User: The target is P2 phage tail completion protein R (GpR).

Target sequence: MSQLESLTAFITANLPRDAMQMFSSSMDDCELLRSARALGNNQRRIGVLKYSAHLSWDNFPFRKYSPGLIYALVLAWVDEHANELRDELKLPDPTVDPEFDDEGSCILEVVVPLADPLIIKPNDGGSIPFRGQTWEIVNPEIWTAEEAEFIARHGDAS

Starting binder sequence: MKELLEEYFYYSQIRRKTKKELKENAGDPEKVAYLKEILEEVKAIQKKLRKELKAYYDAEEKNQ

Here is the predicted structure of the unmutated complex.
Amino acid sequence: MSQLESLTAFITANLPRDAMQMFSSSMDDCELLRSARALGNNQRRIGVLKYSAHLSWDNFPFRKYSPGLIYALVLAWVDEHANELRDELKLPDPTVDPEFDDEGSCILEVVVPLADPLIIKPNDGGSIPFRGQTWEIVNPEIWTAEEAEFIARHGDAS
Amino acid sequence: MKELLEEYFYYSQIRRKTKKELKENAGDPEKVAYLKEILEEVKAIQKKLRKELKAYYDAEEKNQ
């Protein structure tokens, strides 16, 4: 699971449904950083995908819920769930951009600088030639559980 | 509704880019004025789209 997916899941799990009105999350300003180093278990980090995680609530009900709740959840996630790359790369703290209107709603934007490692392992059948051998990507849990959903619908055909 | 969300997302990308350019060009008053006009137009478009999306979101009720 990517850091964006982990953050998004944490936010979604810890807010009431009506506080999540018009919520979206995305990656912006992606940078691919060269950062090769050996890891345990015959693996190497070949690089890092660095990006800005954009979280937006485009109709946040601020008369019912405090924006402070959003800010606290983001900081709690950063403190307890973010990977070590934030510290290694000295990524900045999250920023916020609240915009209130006179109709009792607001647009909240939160930007969280994040990074995910790109990890490879040796595989003669892999697709990545590097340093005289062939490697494969270690899936960073960015792929969905499509096969599990597909199997469940087949099994539930009852 | 998928098309409506895609249109909203398109303007969200413009909005984010415009805000970034405003920060990067804060020392250029003519560019700031131009970017602020773009931002206000995008916000107005998104306000209309939010009303349409909200109707779909509110109609998305649970059982009961």

Expert: Every structure and outcome discussed here is a computed prediction, and none comes from measurement.

User: What does the first trial, p.Arg15Gln/p.Arg16Lys, do to the starting binder?

Expert: The modelled interface deteriorates. In the binder's first helix, Arg15 rests against target Ile107, while Arg16 hydrogen-bonds to target Ser26, forms a salt bridge with Asp28 and lies against His54. The variant has no reliable placement on the target. Shorter side chains may not reproduce these contacts, though either mutation could be responsible.

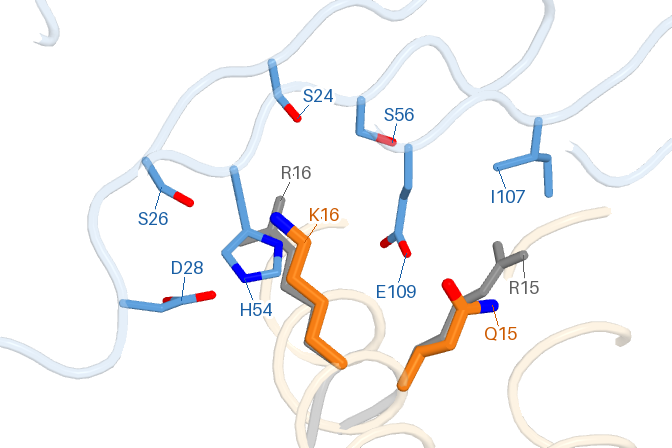
p.Arg15Gln/p.Arg16Lys laid onto the earlier pose near target Ser26, Asp28, His54 and Ile107, with old side chains gray, new ones orange and target residues blue. The close-ups each come from a single predicted structure, whose polar contacts are dashed; the text follows the consensus of the predictions, so the two can differ.

User: What about p.Lys19Gln/p.Lys20Glu, further along that helix?

Expert: This pair is predicted to impair binding. Binder Lys19 forms salt bridges with target Asp97 and Glu109, and binder Lys20 with target Asp29. The variant's position is uncertain, but removing positive charges and adding a negative one probably suits this acidic surface poorly.

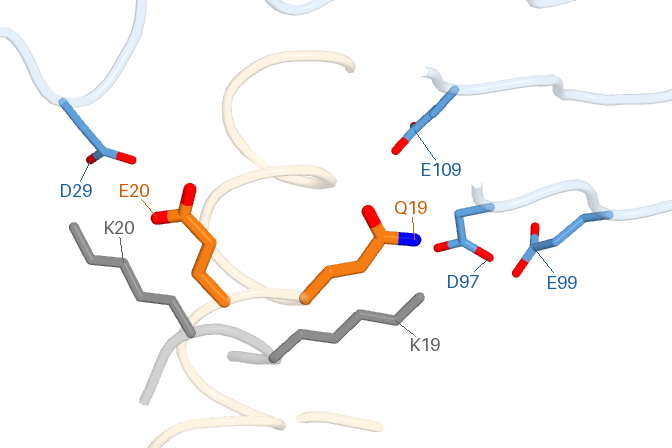
p.Lys19Gln/p.Lys20Glu with target Asp29, Asp97, Glu99 and Glu109.

User: How does p.Lys19Met/p.Glu60Arg compare with the start?

Expert: It is a poorer predicted binder, with no dependable docking arrangement. Methionine is long like lysine but uncharged, so it cannot keep the salt bridges to target Asp97 and Glu109. Binder Glu60, in the second helix, has no lasting target contact, making position 19 the likelier cause.

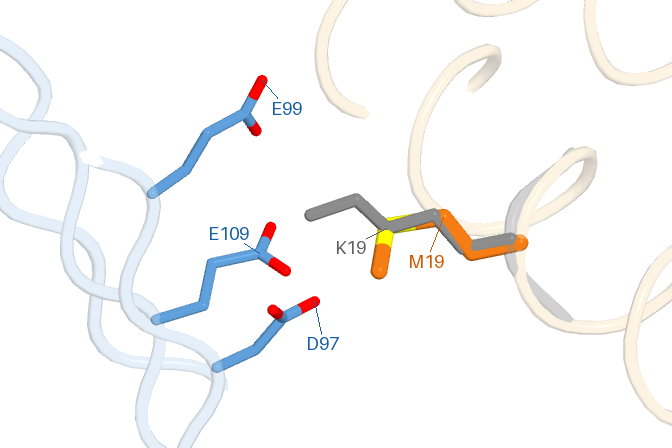
p.Lys19Met laid onto the earlier pose beside target Asp97, Glu99 and Glu109.

User: And p.Glu60Lys alone?

Expert: The mutation is predicted to be neutral. Neither side chain holds a steady contact with the target, so the charge reversal apparently has little to act on. The starting binder remains the best design so far.

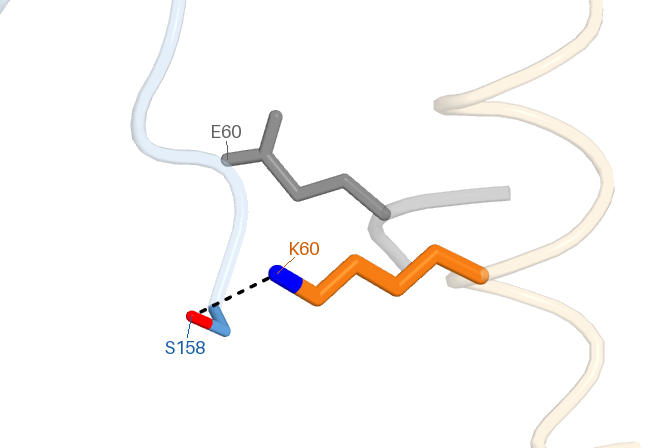
p.Glu60Lys near target Ser158, with the old binder laid onto the new pose.

User: What happens with p.Arg15Ile/p.Lys62His?

Expert: The combination is predicted to be deleterious, and the binder's placement becomes unclear. Isoleucine might seem a good partner for target Ile107, but it lacks arginine's reach and charge. Since binder Lys62 makes no persistent contact, losing Arg15 is the more plausible explanation.

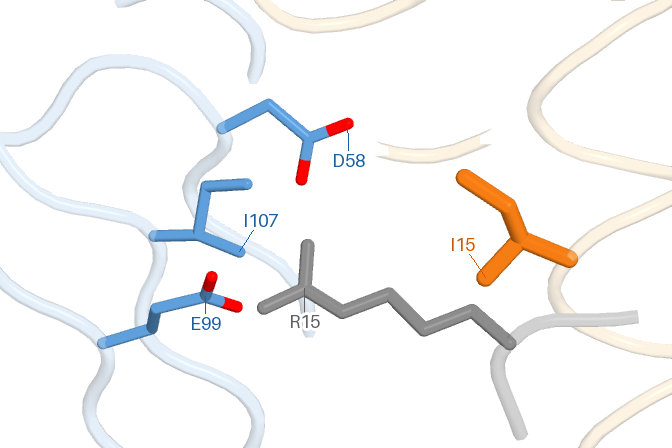
p.Arg15Ile with target Asp58, Glu99 and Ile107.

User: What does p.Ser12Val do in the first helix?

Expert: It is predicted to impair binding. Binder Ser12 only grazes target Asp58, and the valine variant cannot be positioned with confidence. So faint a contact does not explain the result.

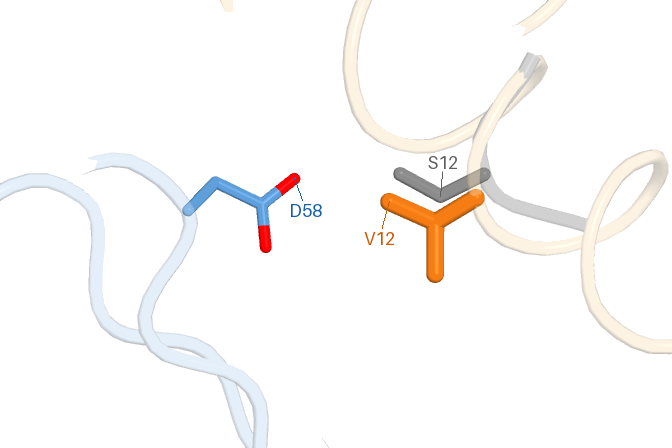
p.Ser12Val laid onto the earlier pose beside target Asp58.

User: How does p.Arg16His/p.Lys43Arg fare?

Expert: The modelled interface improves, making this the best design so far. Binder His16 gives up arginine's bond to target Ser26 and salt bridge to Asp28, but hydrogen-bonds to target Asp28 and His54 while still lying against His54. In the second helix, Arg43 keeps lysine's packing and salt bridge with target Glu99.

The binder also shifts: its Phe9 meets target Met22, and its Ser12 and Arg15 hydrogen-bond to target Asp58 and Ser56, respectively. The compact histidine may permit this seating, though the trial does not separate the two mutations.

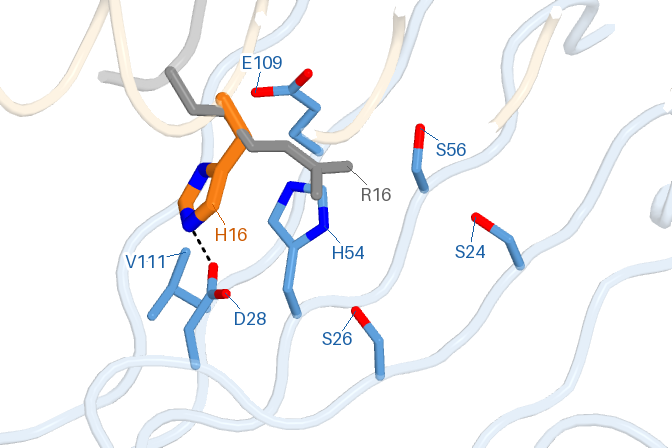
p.Arg16His among target Ser26, Asp28, His54 and Glu109.

User: Building on that design, what about p.Lys47Tyr/p.Arg50Thr?

Expert: The result is a poorer predicted binder with no well-defined pose. In the second helix, Lys47 brushes target Asp102 and Glu103, and Arg50 brushes target Met22, Asp58 and Ile107. These contacts are light, but losing positive charge near acidic loops could still matter.

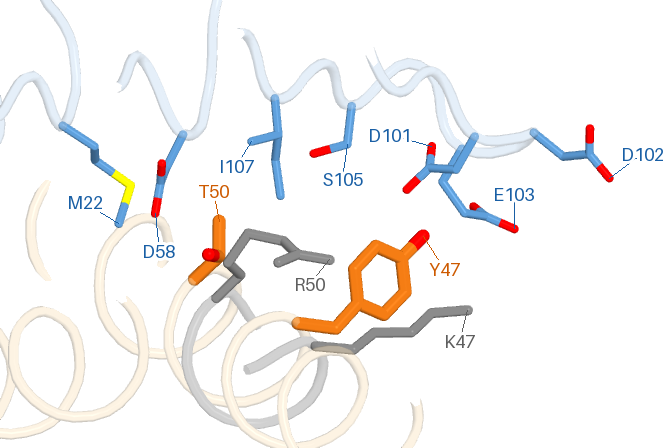
p.Lys47Tyr/p.Arg50Thr with target Met22, Asp58, Asp102, Glu103 and Ile107.

User: What is the effect of p.Gln46Asp/p.Tyr57Ser?

Expert: The modelled interface deteriorates sharply. Binder Gln46 sits at the edge of contact with target Asp58, and binder Tyr57 leans on target Phe150, Ala152 and Arg153. No trustworthy pose emerges for the variant. Aspartate may repel target Asp58, and serine removes a broad aromatic surface; either or both could account for the loss.

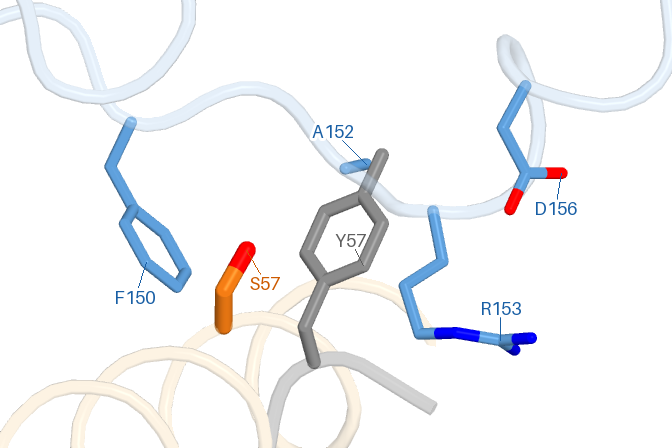
p.Tyr57Ser with target Phe150, Ala152 and Arg153.

User: What does p.Ser12Val do now that the binder carries His16 and Arg43?

Expert: Here it is predicted to be beneficial, and it joins the best design so far. Serine's hydrogen bond to target Asp58 gives way to light valine contacts with target Ser24, His54, Ser56 and Asp58. Binder Lys20 also gains a salt bridge to target Asp28. The same mutation is deleterious in the starting binder, so the shifted pose may be what accommodates valine. A mutation's value depends on the design around it.

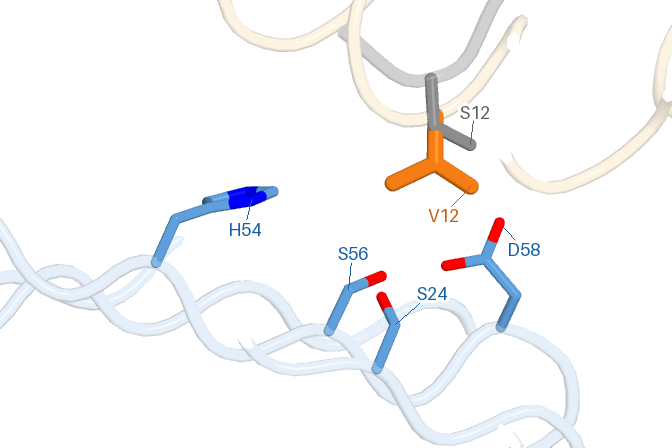
p.Ser12Val with target Ser24, His54, Ser56 and Asp58.

User: And p.Val12Ser/p.Lys17Asn?

Expert: Together they are predicted to impair binding. Binder Ser12 regains its hydrogen bond to target Asp58, while Asn17 loses lysine's slight contact with target Asp28. The pose moves, separating binder Phe9 from target Phe23 and breaking the bond from binder Gln13 to target Ser26. This fits a preference for valine in this setting, although Asn17 may contribute.

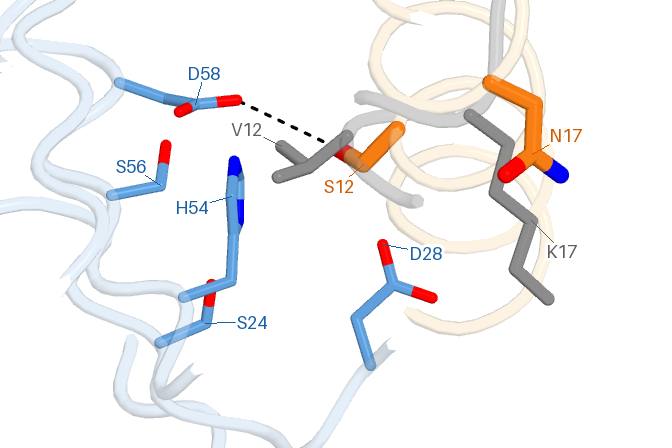
p.Val12Ser/p.Lys17Asn with target Ser24, Asp28, His54, Ser56 and Asp58.

User: Where does p.Arg15Gln/p.Arg50Ala lead?

Expert: To a far poorer predicted binder, whose placement is unresolved. In the best design so far, Arg15 hydrogen-bonds to target Ser56, forms salt bridges with Asp58 and Glu109, and rests on Ile107. Binder Arg50 lies against target Met22. Glutamine cannot form salt bridges and alanine has little reach, so both helices probably lose support.

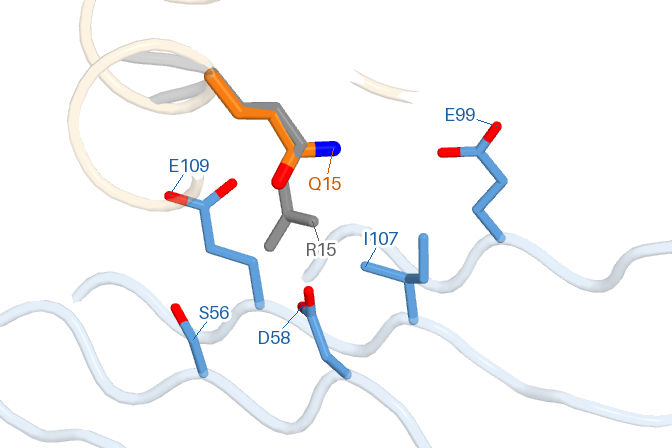
p.Arg15Gln with target Ser56, Asp58, Ile107 and Glu109.

User: How about p.Tyr8Leu, early in the first helix?

Expert: It is predicted to improve binding and is carried forward. Leucine keeps tyrosine's packing against target Met22 and Asp58 but drops the hydrogen bond to Asp58. Binder Arg50 now contacts that aspartate and forms a salt bridge with it, and binder Lys47 settles against target Glu103. The smaller side chain may leave Asp58 more accessible to a charged partner.

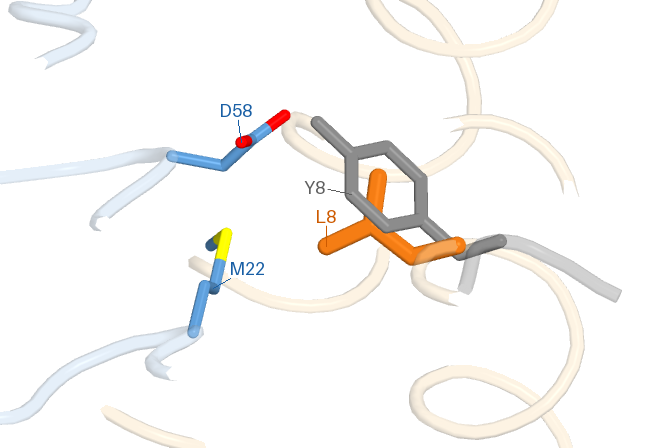
p.Tyr8Leu with target Met22 and Asp58.

User: What does p.Lys17Arg change?

Expert: The modelled interface is essentially as good as before, and the mutation is not kept. Binder Lys17 only skims target Asp28, and arginine finds no stable contact, so little appears to be lost or gained.

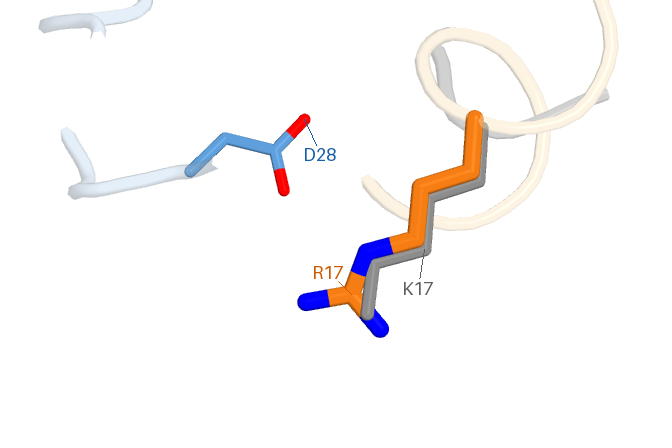
p.Lys17Arg near target Asp28.

User: What happens with p.His16Arg, which restores the starting residue?

Expert: It is predicted to be strongly deleterious. Histidine hydrogen-bonds to target Asp28 and lies against His54. Arginine touches both, forms a salt bridge with Asp28 and bonds to target Ser26, but the binder shifts. Although binder Gln46 and Arg50 gain hydrogen bonds to target Asp58, binder Arg15 loses its bonds to target Ser56 and Asp58, and binder Lys19 its salt bridge to target Glu109.

This single mutation shows that the design favors His16, probably because it lets neighboring side chains reach their partners. An attractive local salt bridge can cost more elsewhere.

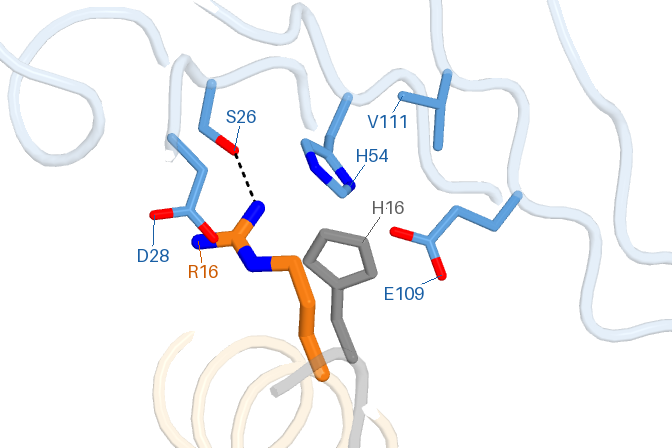
p.His16Arg with target Ser26, Asp28, His54 and Glu109.

User: And p.Lys17Arg/p.Tyr56Arg, applied to the best design so far?

Expert: This is a better predicted binder, and both mutations are kept. Binder Arg17 turns lysine's glancing contact with target Asp28 into a salt bridge, and binder Tyr57 gains a hydrogen bond to the backbone of target Gln21. Binder position 56, in the second helix, has no steady contact before or after. Since p.Lys17Arg alone is neutral, Arg56 seems to matter, alone or in combination, but the contacts do not show how.

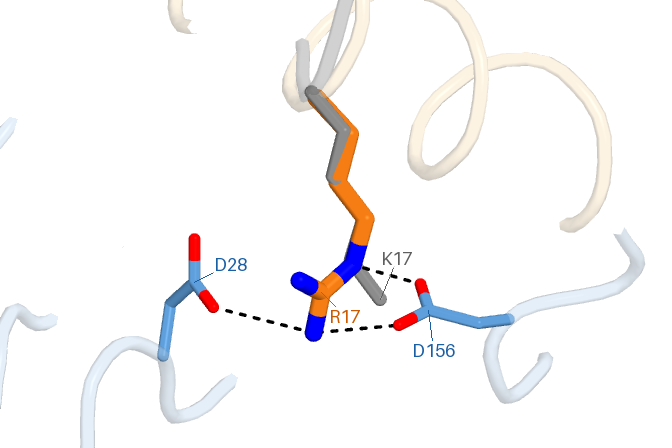
p.Lys17Arg with target Asp28 and Asp156.

User: What about p.Arg15Trp/p.Lys51Asn?

Expert: Predicted binding is severely impaired, and no convincing pose remains. Binder Arg15 bonds to target Ser56 and pairs with Asp58 and Glu109, while binder Lys51 pairs with target Glu103. Neither replacement is charged, so those salt bridges cannot persist, and the bulky tryptophan may also fit poorly.

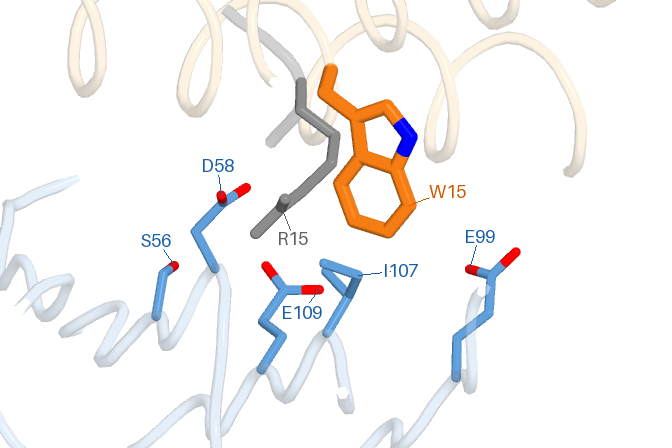
p.Arg15Trp with target Ser56, Asp58, Ile107 and Glu109.

User: Which design is best overall?

Expert: The one carrying p.Tyr8Leu/p.Ser12Val/p.Arg16His/p.Lys17Arg/p.Lys43Arg/p.Tyr56Arg. It is a far better predicted binder than the start, with a confidently modelled interface.

Final binder sequence: MKELLEELFYYVQIRHRTKKELKENAGDPEKVAYLKEILEEVRAIQKKLRKELKARYDAEEKNQ

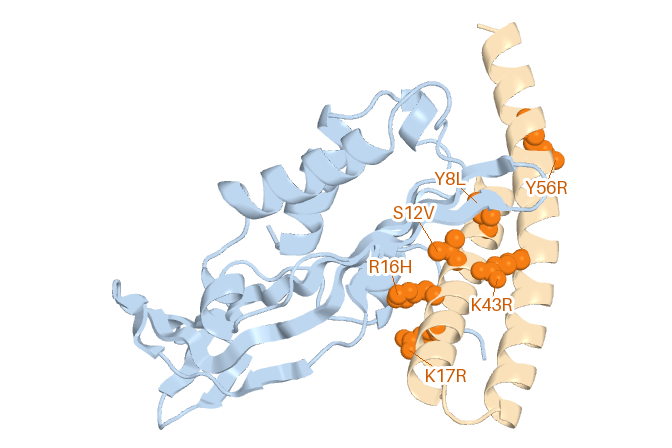
The whole final complex, with the target pale blue, the binder pale orange and side chains that differ from the start as orange spheres.

User: What does this target want from a binder?

Expert: The predictions favor long, positively charged side chains facing its acidic strands and loops. In the first helix, Arg15 pairs with target Asp58 and Glu109, Lys19 with target Asp97, Glu99 and Glu109, Arg17 with target Asp28, and Lys20 with target Asp28 and Asp29. In the second, Arg43 meets target Glu99, Lys47 target Asp102, Arg50 target Asp58 and Asp101, and Lys51 target Glu103.

They also favor nonpolar surface around target Met22, supplied by binder Leu8, Phe9, Leu53 and Tyr57, with hydrogen bonds from binder Gln13 to target Ser26 and binder Gln46 to target Asp58. Near target His54, fit seems to outweigh charge: binder position 16 prefers histidine to arginine, and position 12 favors valine only in the design already carrying His16 and Arg43.

The predictions argue against removing positive charge at binder positions 15, 19 and 50, introducing acids at 20 or 46, or shrinking Tyr57. Those warnings all come from paired mutations, so each position's share of the effect remains an inference.